Q: How does a binder grip exposed β-strands where greasy patches lie among charged side chains and backbone groups that water already satisfies? That is the problem at this site on a bacterial MIP18 family-like domain-containing protein.

The target is: MPDSKTVWNALAQIPDPEFGVNLVDLGLIYSVECADNGDVAVVMTLTTPTCPSGSWMYEGVKTAVEQLPGVGAVKVDLVFEPRWTTDMLSDAARQQLGTPRE

The starting nanobody is: QLQLVESGGGLVQPGGSLRLSCEASGFSLSLHAMGWYRQAPGKQRELVAFIYTLGPTNYADSVKGRFTISRDNAKNTVYLQMNSLRPEDTAIYYCAKKDPFNPNIRSTEGNYWGKGTPVTVSS

This is the structural model for those sequences.
Amino acid sequence: MPDSKTVWNALAQIPDPEFGVNLVDLGLIYSVECADNGDVAVVMTLTTPTCPSGSWMYEGVKTAVEQLPGVGAVKVDLVFEPRWTTDMLSDAARQQLGTPRE
Amino acid sequence: QLQLVESGGGLVQPGGSLRLSCEASGFSLSLHAMGWYRQAPGKQRELVAFIYTLGPTNYADSVKGRFTISRDNAKNTVYLQMNSLRPEDTAIYYCAKKDPFNPNIRSTEGNYWGKGTPVTVSS
């Protein structure tokens, strides 16, 4: 049975193709919930609603979680509220990108 | 057994503040997205504030800037700080554990609900 930390760690291995920073450090993952039956729900966002790589990242997240041992059905939902802002970056990502606090 | 118990409601004058608490038992609150909803007489239950498991929040437009959702995982409790209260905020306020497989946070379908705590804003 995967727990939310195992899922979170897997998502931290996926780089955003535009920035090269992983999805967790970018603050793109809003929720990870694991059901007792092994099903996993992920809520994520994009840095902009019109990001052309959005479908690629959505499918990459779904695939990465589906490959984890003991995982059942995976639902990934893309949301834009709250809108992503640079305040959602981890401290490490902020330094890597040189982005001032907004 | 899962249980959500709201408290902190009451009668307050316009412009006043209240802090609602929702204590969870039977599950770890940190692992679930949680929300506050409200239902005024004759109205449908509506979203007030929502917090995702990793921290991002969402608010109804009518309460943005006045209400704040937060949680204390050590106390297994979700809070709603309500400032600058208005008569139209009068309602029964409900804590909910969101069904993670229904992504619409404005939907009430599939949520696990507390019993509610009444809030009355009246001069």
């Amino acid at each position: 049975m995967p727990d939310s930390k195992t899922v979170w760690n897997a998502l931290a291995q996926i780089p955003d193709p535009e920035f090269g920073v992983n999805l967790v450090d970018l603050g793109l993952i809003y929720s990870v919930e694991c059901a007792d039956n092994g099903d996993v729900a992920v809520v994520m966002t994009l840095t902009t609603p019109t990001c052309p790589s959005g479908s690629w990242m959505y499918e990459g997240v779904k695939t990465a979680v589906e490959q984890l041992p003991g995982v059942g059905a995976v639902k990934v939902d893309l949301v834009f509220e709250p809108r992503w802002t640079t305040d959602m970056l981890s401290d490490a990502a902020r330094q890597q990108l040189g982005t001032p606090r907004e | 057994q899962l249980q959500l118990v709201e408290s902190g409601g009451g009668l307050v004058q316009p412009g006043g503040s209240l802090r609602l608490s929702c204590e969870a038992s039977g599950f770890s609150l940190s692992l679930h997205a949680m929300g506050w909803y409200r239902q005024a007489p004759g109205k449908q239950r509506e979203l007030v504030a929502f917090i995702y498991t990793l921290g991002p929040t969402n608010y109804a437009d009518s309460v943005k800037g006045r209400f704040t959702i937060s949680r204390d995982n050590a106390k297994n409790t979700v809070y709603l700080q309500m400032n600058s209260l208005r008569p139209e905020d009068t309602a029964i306020y409900y804590c909910a554990k969101k069904d993670p497989f229904n992504p619409n946070i404005r939907s009430t379908e599939g949520n696990y609900w507390g019993k509610g705590t009444p809030v009355t804003v009246s001069s």

A: Any hydrogen bonds to water that it breaks need replacing, and its shape has to fit. All structures and outcomes here are computed predictions, with nothing measured in an assay. Numbering runs sequentially along each chain, without an antibody scheme, and each trial is compared with the baseline, the best design so far.

Q: Does the binder swap L54→Y retain, exceed or fall short of the starting binding?

A: It falls far short in the prediction. In CDR2, L54 lies against target W8, I29, Y30 and S31, with a backbone-to-backbone hydrogen bond to Y30. With tyrosine, no reliable pose emerges, perhaps because the ring is too large for that space.

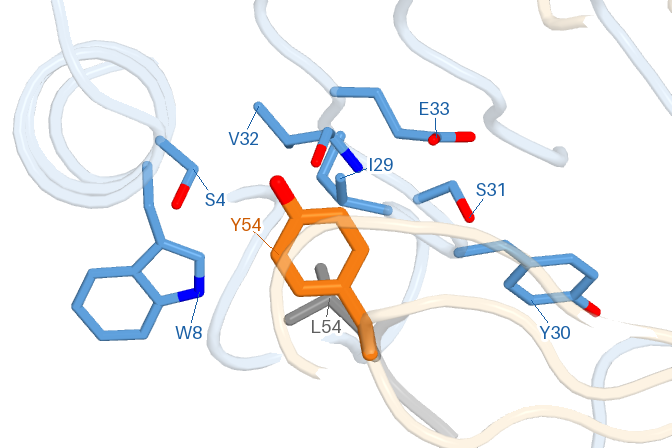
L54→Y is overlaid on the earlier pose near target W8, I29, Y30 and S31, with the old side chain gray, the new one orange and the target blue. These views use one predicted model apiece and draw its polar contacts as dashes; the text counts only contacts that most of the models share.

Q: True or false: S28→T costs some binding.

A: False; predicted binding improves, and T28 joins the baseline. Neither residue makes a lasting target contact at this CDR1 position, so the contacts don't explain the gain.

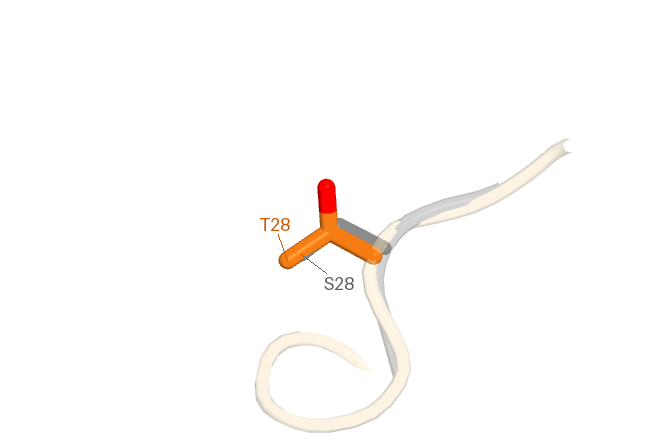
S28→T is shown with no target residue close enough to draw.

Q: Suppose I claim that P100→Y with F101→Y makes a better binder. Do you agree?

A: I disagree; it is predicted to bind far worse. In CDR3, P100 rests on target E33, while F101 covers target A35, D39, V40, A41 and K75. The variant cannot be placed with confidence. Losing proline's rigidity or burying a new hydroxyl could be responsible, but the swaps aren't separated.

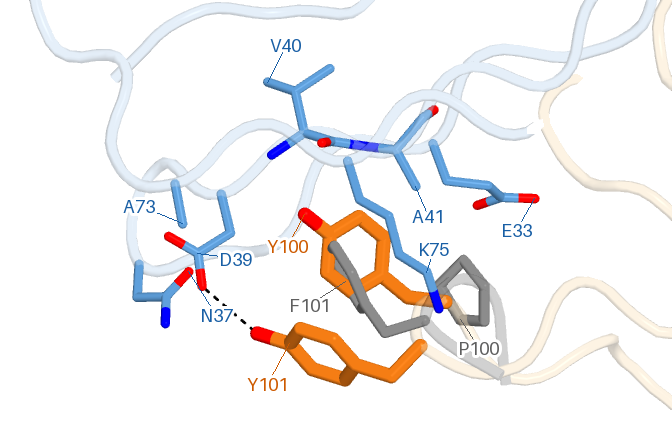
P100→Y and F101→Y appear beside target E33, D39, V40, A41 and K75.

Q: What's the verdict on S107→G?

A: Neutral. Predicted binding is about unchanged, so the baseline stays. This CDR3 position has no consistent target contact with or without its side chain.

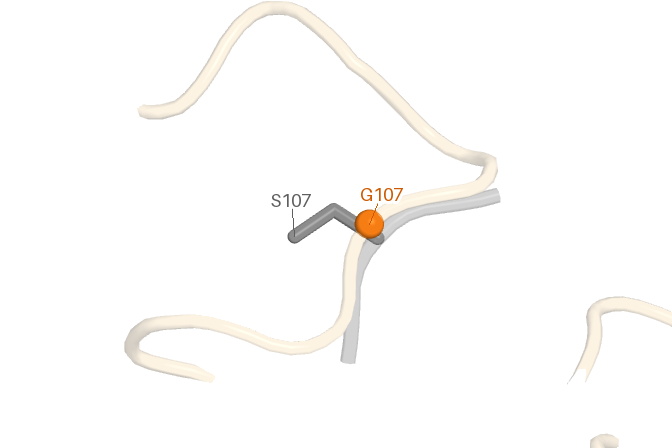
S107→G is shown without any nearby target residue.

Q: Will F101→A let the binder engage more strongly?

A: No, far less strongly, by prediction. A methyl group cannot span the patch from target A35 to K75 as the phenyl ring does, and no dependable pose remains. That suggests the ring is an anchor.

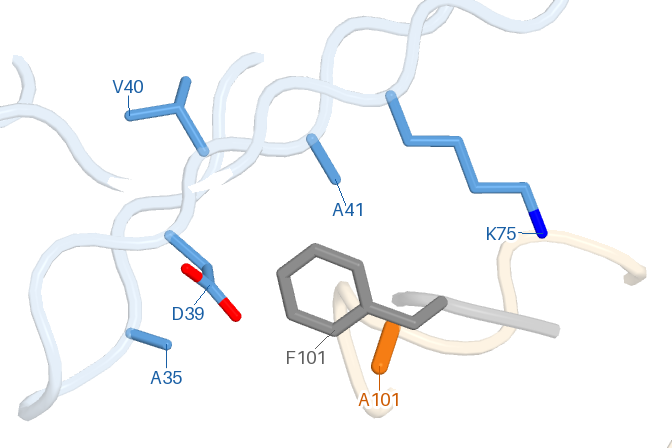
F101→A is shown with target A35, D39, V40, A41 and K75.

Q: Does T53→M with F101→Q match, beat or trail the baseline?

A: Its computed binding trails far behind. Binder T53, in CDR2, hydrogen-bonds with target S31 and the V32 backbone, and touches S31 and E33. Methionine lacks its hydroxyl, while glutamine puts a polar amide in place of the binder's F101 ring. The pose becomes uncertain, and either swap could be the cause.

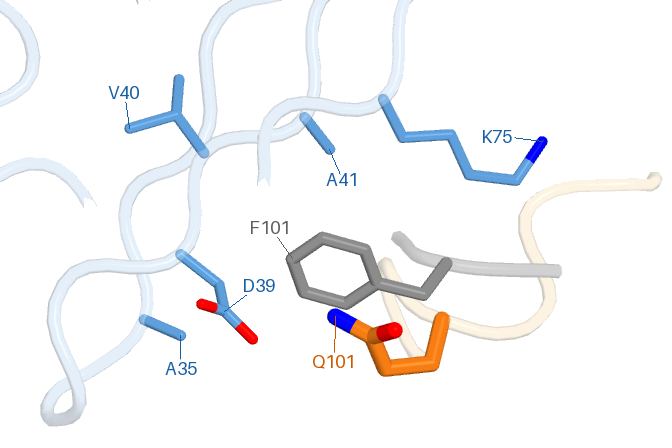
F101→Q is overlaid on the earlier pose beside target A35, D39, V40, A41 and K75.

Q: True or false: T57→D loses binding.

A: True, and the predicted loss is large. Both residues only graze target P82, but their CDR2 neighbours shift. Binder L54 loses its packing against target I29 and Y30. Binder G55 gains a backbone hydrogen bond with target Y30, and binder P56 and N58 meet target M88 and P82, respectively. Aspartate may unsettle the loop, though its own contacts don't explain the loss.

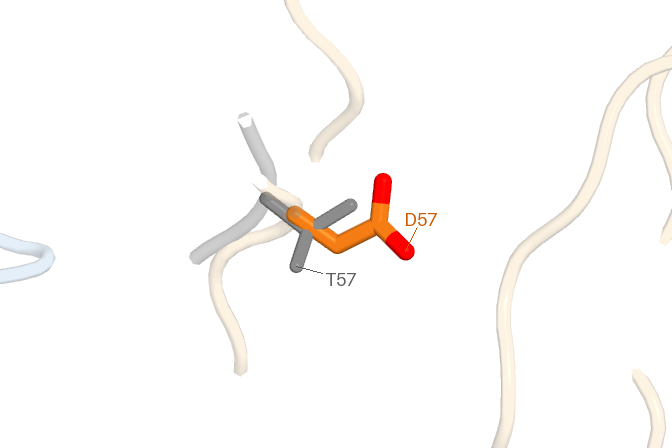
T57→D is shown with no target residue in drawing range.

Q: My claim is that L54→I binds better. Agree or disagree?

A: Disagree; the modelled binding is far worse. Isoleucine keeps the backbone bond to target Y30 and touches W8 and Y30, where this baseline's leucine touches I29 and Y30. Binder Y52 loses contact with target S31, and binder T53 trades its hydrogen bond to the target's V32 backbone for one to the Y30 backbone. Branching so near the main chain may push the loop out of alignment.

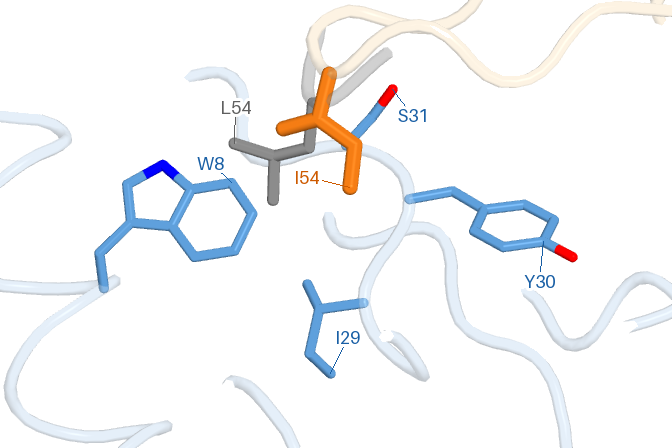
L54→I is shown against target W8, I29, Y30 and S31.

Q: And the verdict on T53→F?

A: Unfavourable, with much weaker predicted binding. Threonine fits closely along target S31, V32 and E33, whereas the variant has no convincing placement. A large ring with no hydroxyl probably suits that polar stretch of strand poorly.

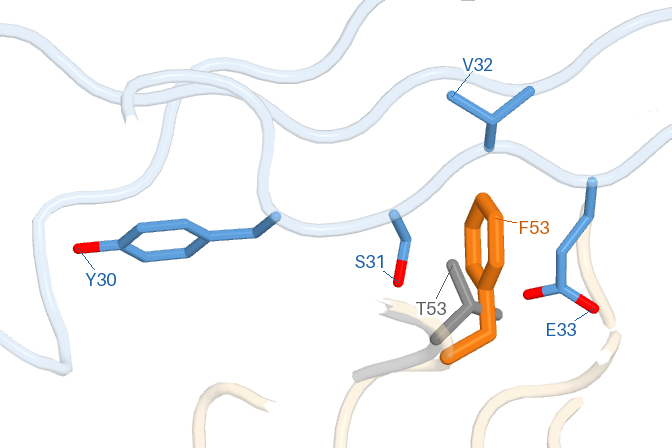
T53→F is overlaid on the earlier pose by target Y30, S31, V32 and E33.

Q: Will N58→V with S107→G strengthen the hold?

A: Yes, the predicted hold is stronger, and both swaps enter the baseline. In CDR2, N58 touches target E81 and hydrogen-bonds to its backbone; valine keeps only the packing. Binder G107 still makes no lasting contact, but its neighbour R106 gains a salt bridge to target E81. Since S107→G alone is neutral, valine probably drives the gain, though it may need the glycine's flexibility.

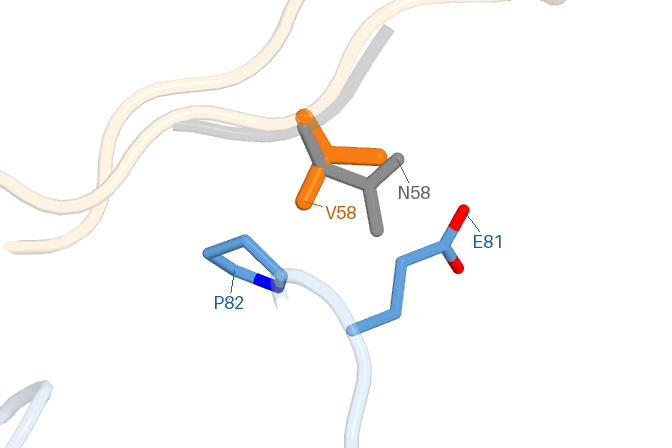
N58→V is shown next to target E81 and P82.

Q: Does F101→D retain, exceed or fall short of that binding?

A: It is predicted to fall far short. The ring's packing gives way to an unresolved pose. Aspartate is short and costly to bury, and target D39 may repel it despite the nearby K75.

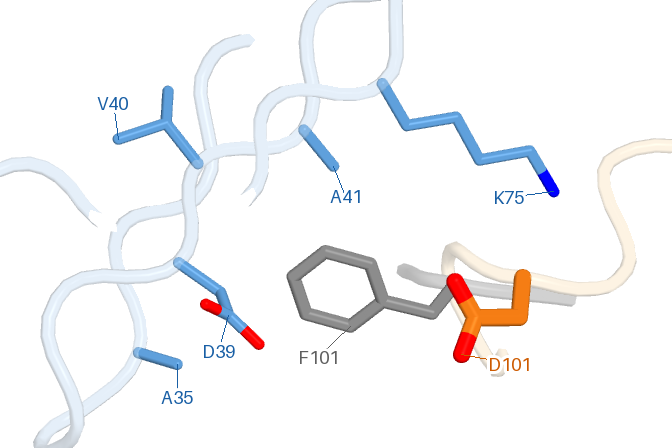
F101→D appears among target A35, D39, V40, A41 and K75.

Q: True or false: L54→G sacrifices some binding.

A: False; it gains predicted binding and becomes the baseline. Packing against target W8, I29 and Y30 disappears, as does that of binder T53 against target S31, yet the backbone bond to Y30 survives. Glycine may let the loop make that bond with less strain.

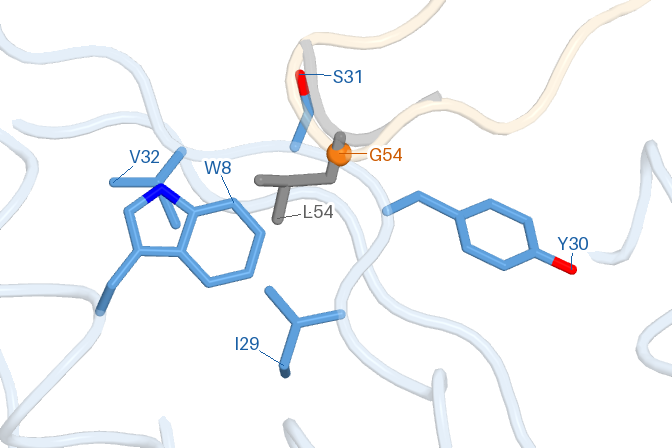
L54→G is shown with target W8, I29, Y30, S31 and V32.

Q: Would you agree that L31→T makes a better binder?

A: No; it is predicted to be about equal, and L31 stays. Either residue at this CDR1 position merely brushes target S4, V32 and E33, so little seems to depend on it.

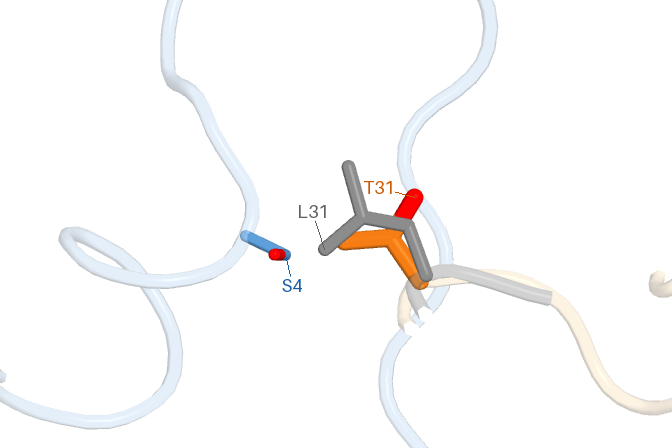
L31→T is shown near target S4.

Q: What's the verdict on P56→E?

A: Unfavourable, with far weaker binding expected. In CDR2, P56 nestles against target Y30 and P82, and glutamate leaves no trustworthy pose. Proline probably supplies both a fixed turn and a nonpolar face, which a flexible, charged residue cannot.

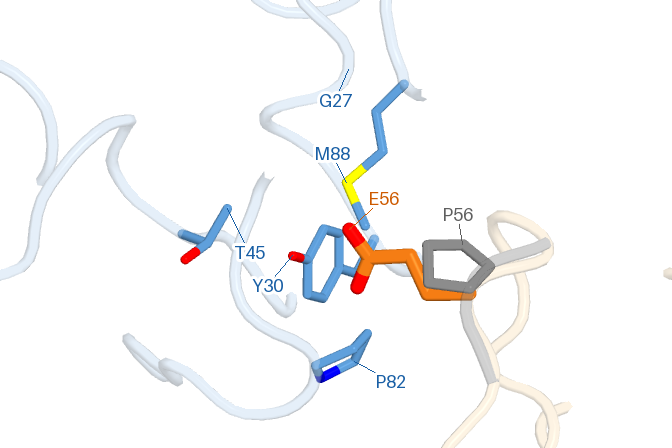
P56→E is overlaid on the earlier pose near target Y30, P82 and M88.

Q: Will G54→T make the binder engage more strongly?

A: No, less strongly in the prediction. Threonine keeps glycine's backbone bond, touches target W8 and Y30, and adds hydrogen bonds to the I29 and Y30 backbone. Binder Y52 exchanges contact with target S31 for P82, while binder T53 regains its packing against S31. As with isoleucine, β-branching may cost the loop more than the new contacts repay.

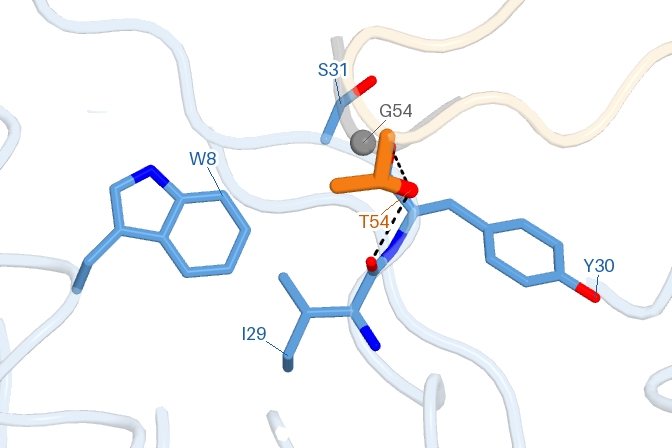
G54→T appears beside target W8, I29, Y30 and S31.

Q: Does P56→E with R106→G match, beat or trail the baseline?

A: Its predicted binding trails by a wide margin. The swaps remove the proline lying on target Y30 and P82 and the arginine paired with target E81, and the pose is uncertain. P56→E alone already does great harm, so the cost of R106→G is unknown.

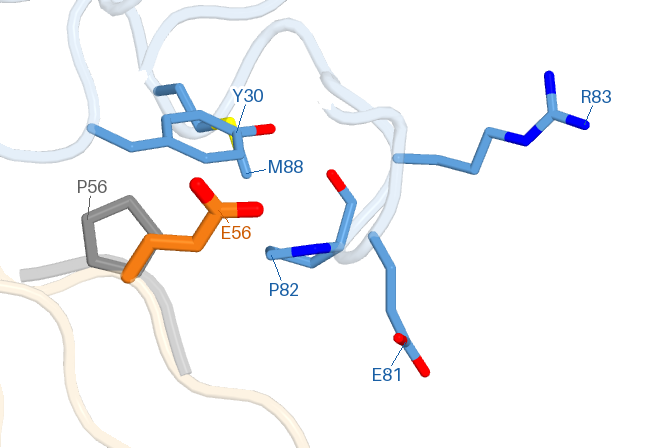
P56→E is overlaid on the earlier pose with target Y30, E81, P82, R83 and M88.

Q: Which design comes out best overall?

A: The one carrying S28→T, L54→G, N58→V and S107→G. It is predicted to bind far better than the start, with a confidently modelled interface.

Its sequence is: QLQLVESGGGLVQPGGSLRLSCEASGFTLSLHAMGWYRQAPGKQRELVAFIYTGGPTVYADSVKGRFTISRDNAKNTVYLQMNSLRPEDTAIYYCAKKDPFNPNIRGTEGNYWGKGTPVTVSS

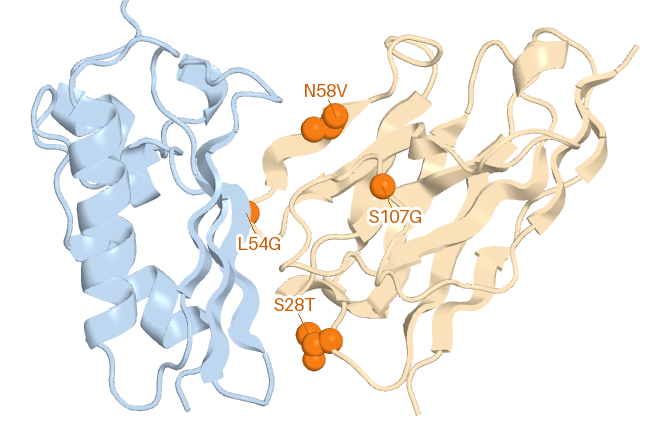
The whole complex shows the target in pale blue and the binder in pale orange, with side chains that differ from the start as orange spheres.

Q: So what does this target want from a binder?

A: The predictions favour a CDR2 that lies closely along target Y30 to E33. That means binder Y52 against target Y30, S31 and V43, a small hydrogen-bonding threonine at 53, and glycine at 54 bonding through its backbone. Binder P56 gives target Y30 and P82 a rigid, nonpolar partner.

In CDR3, they favour phenylalanine at 101, over the patch around target V40 and A41. Binder H32 and the A33 backbone hydrogen-bond to target E33, while binder V58 and R106 meet target E81 with packing and positive charge. Threonine is preferred at binder position 28, for unclear reasons.

They argue against aromatic bulk at binder positions 53 and 54, β-branching at 54, acidic residues at 56 and 57, and small or charged replacements for F101.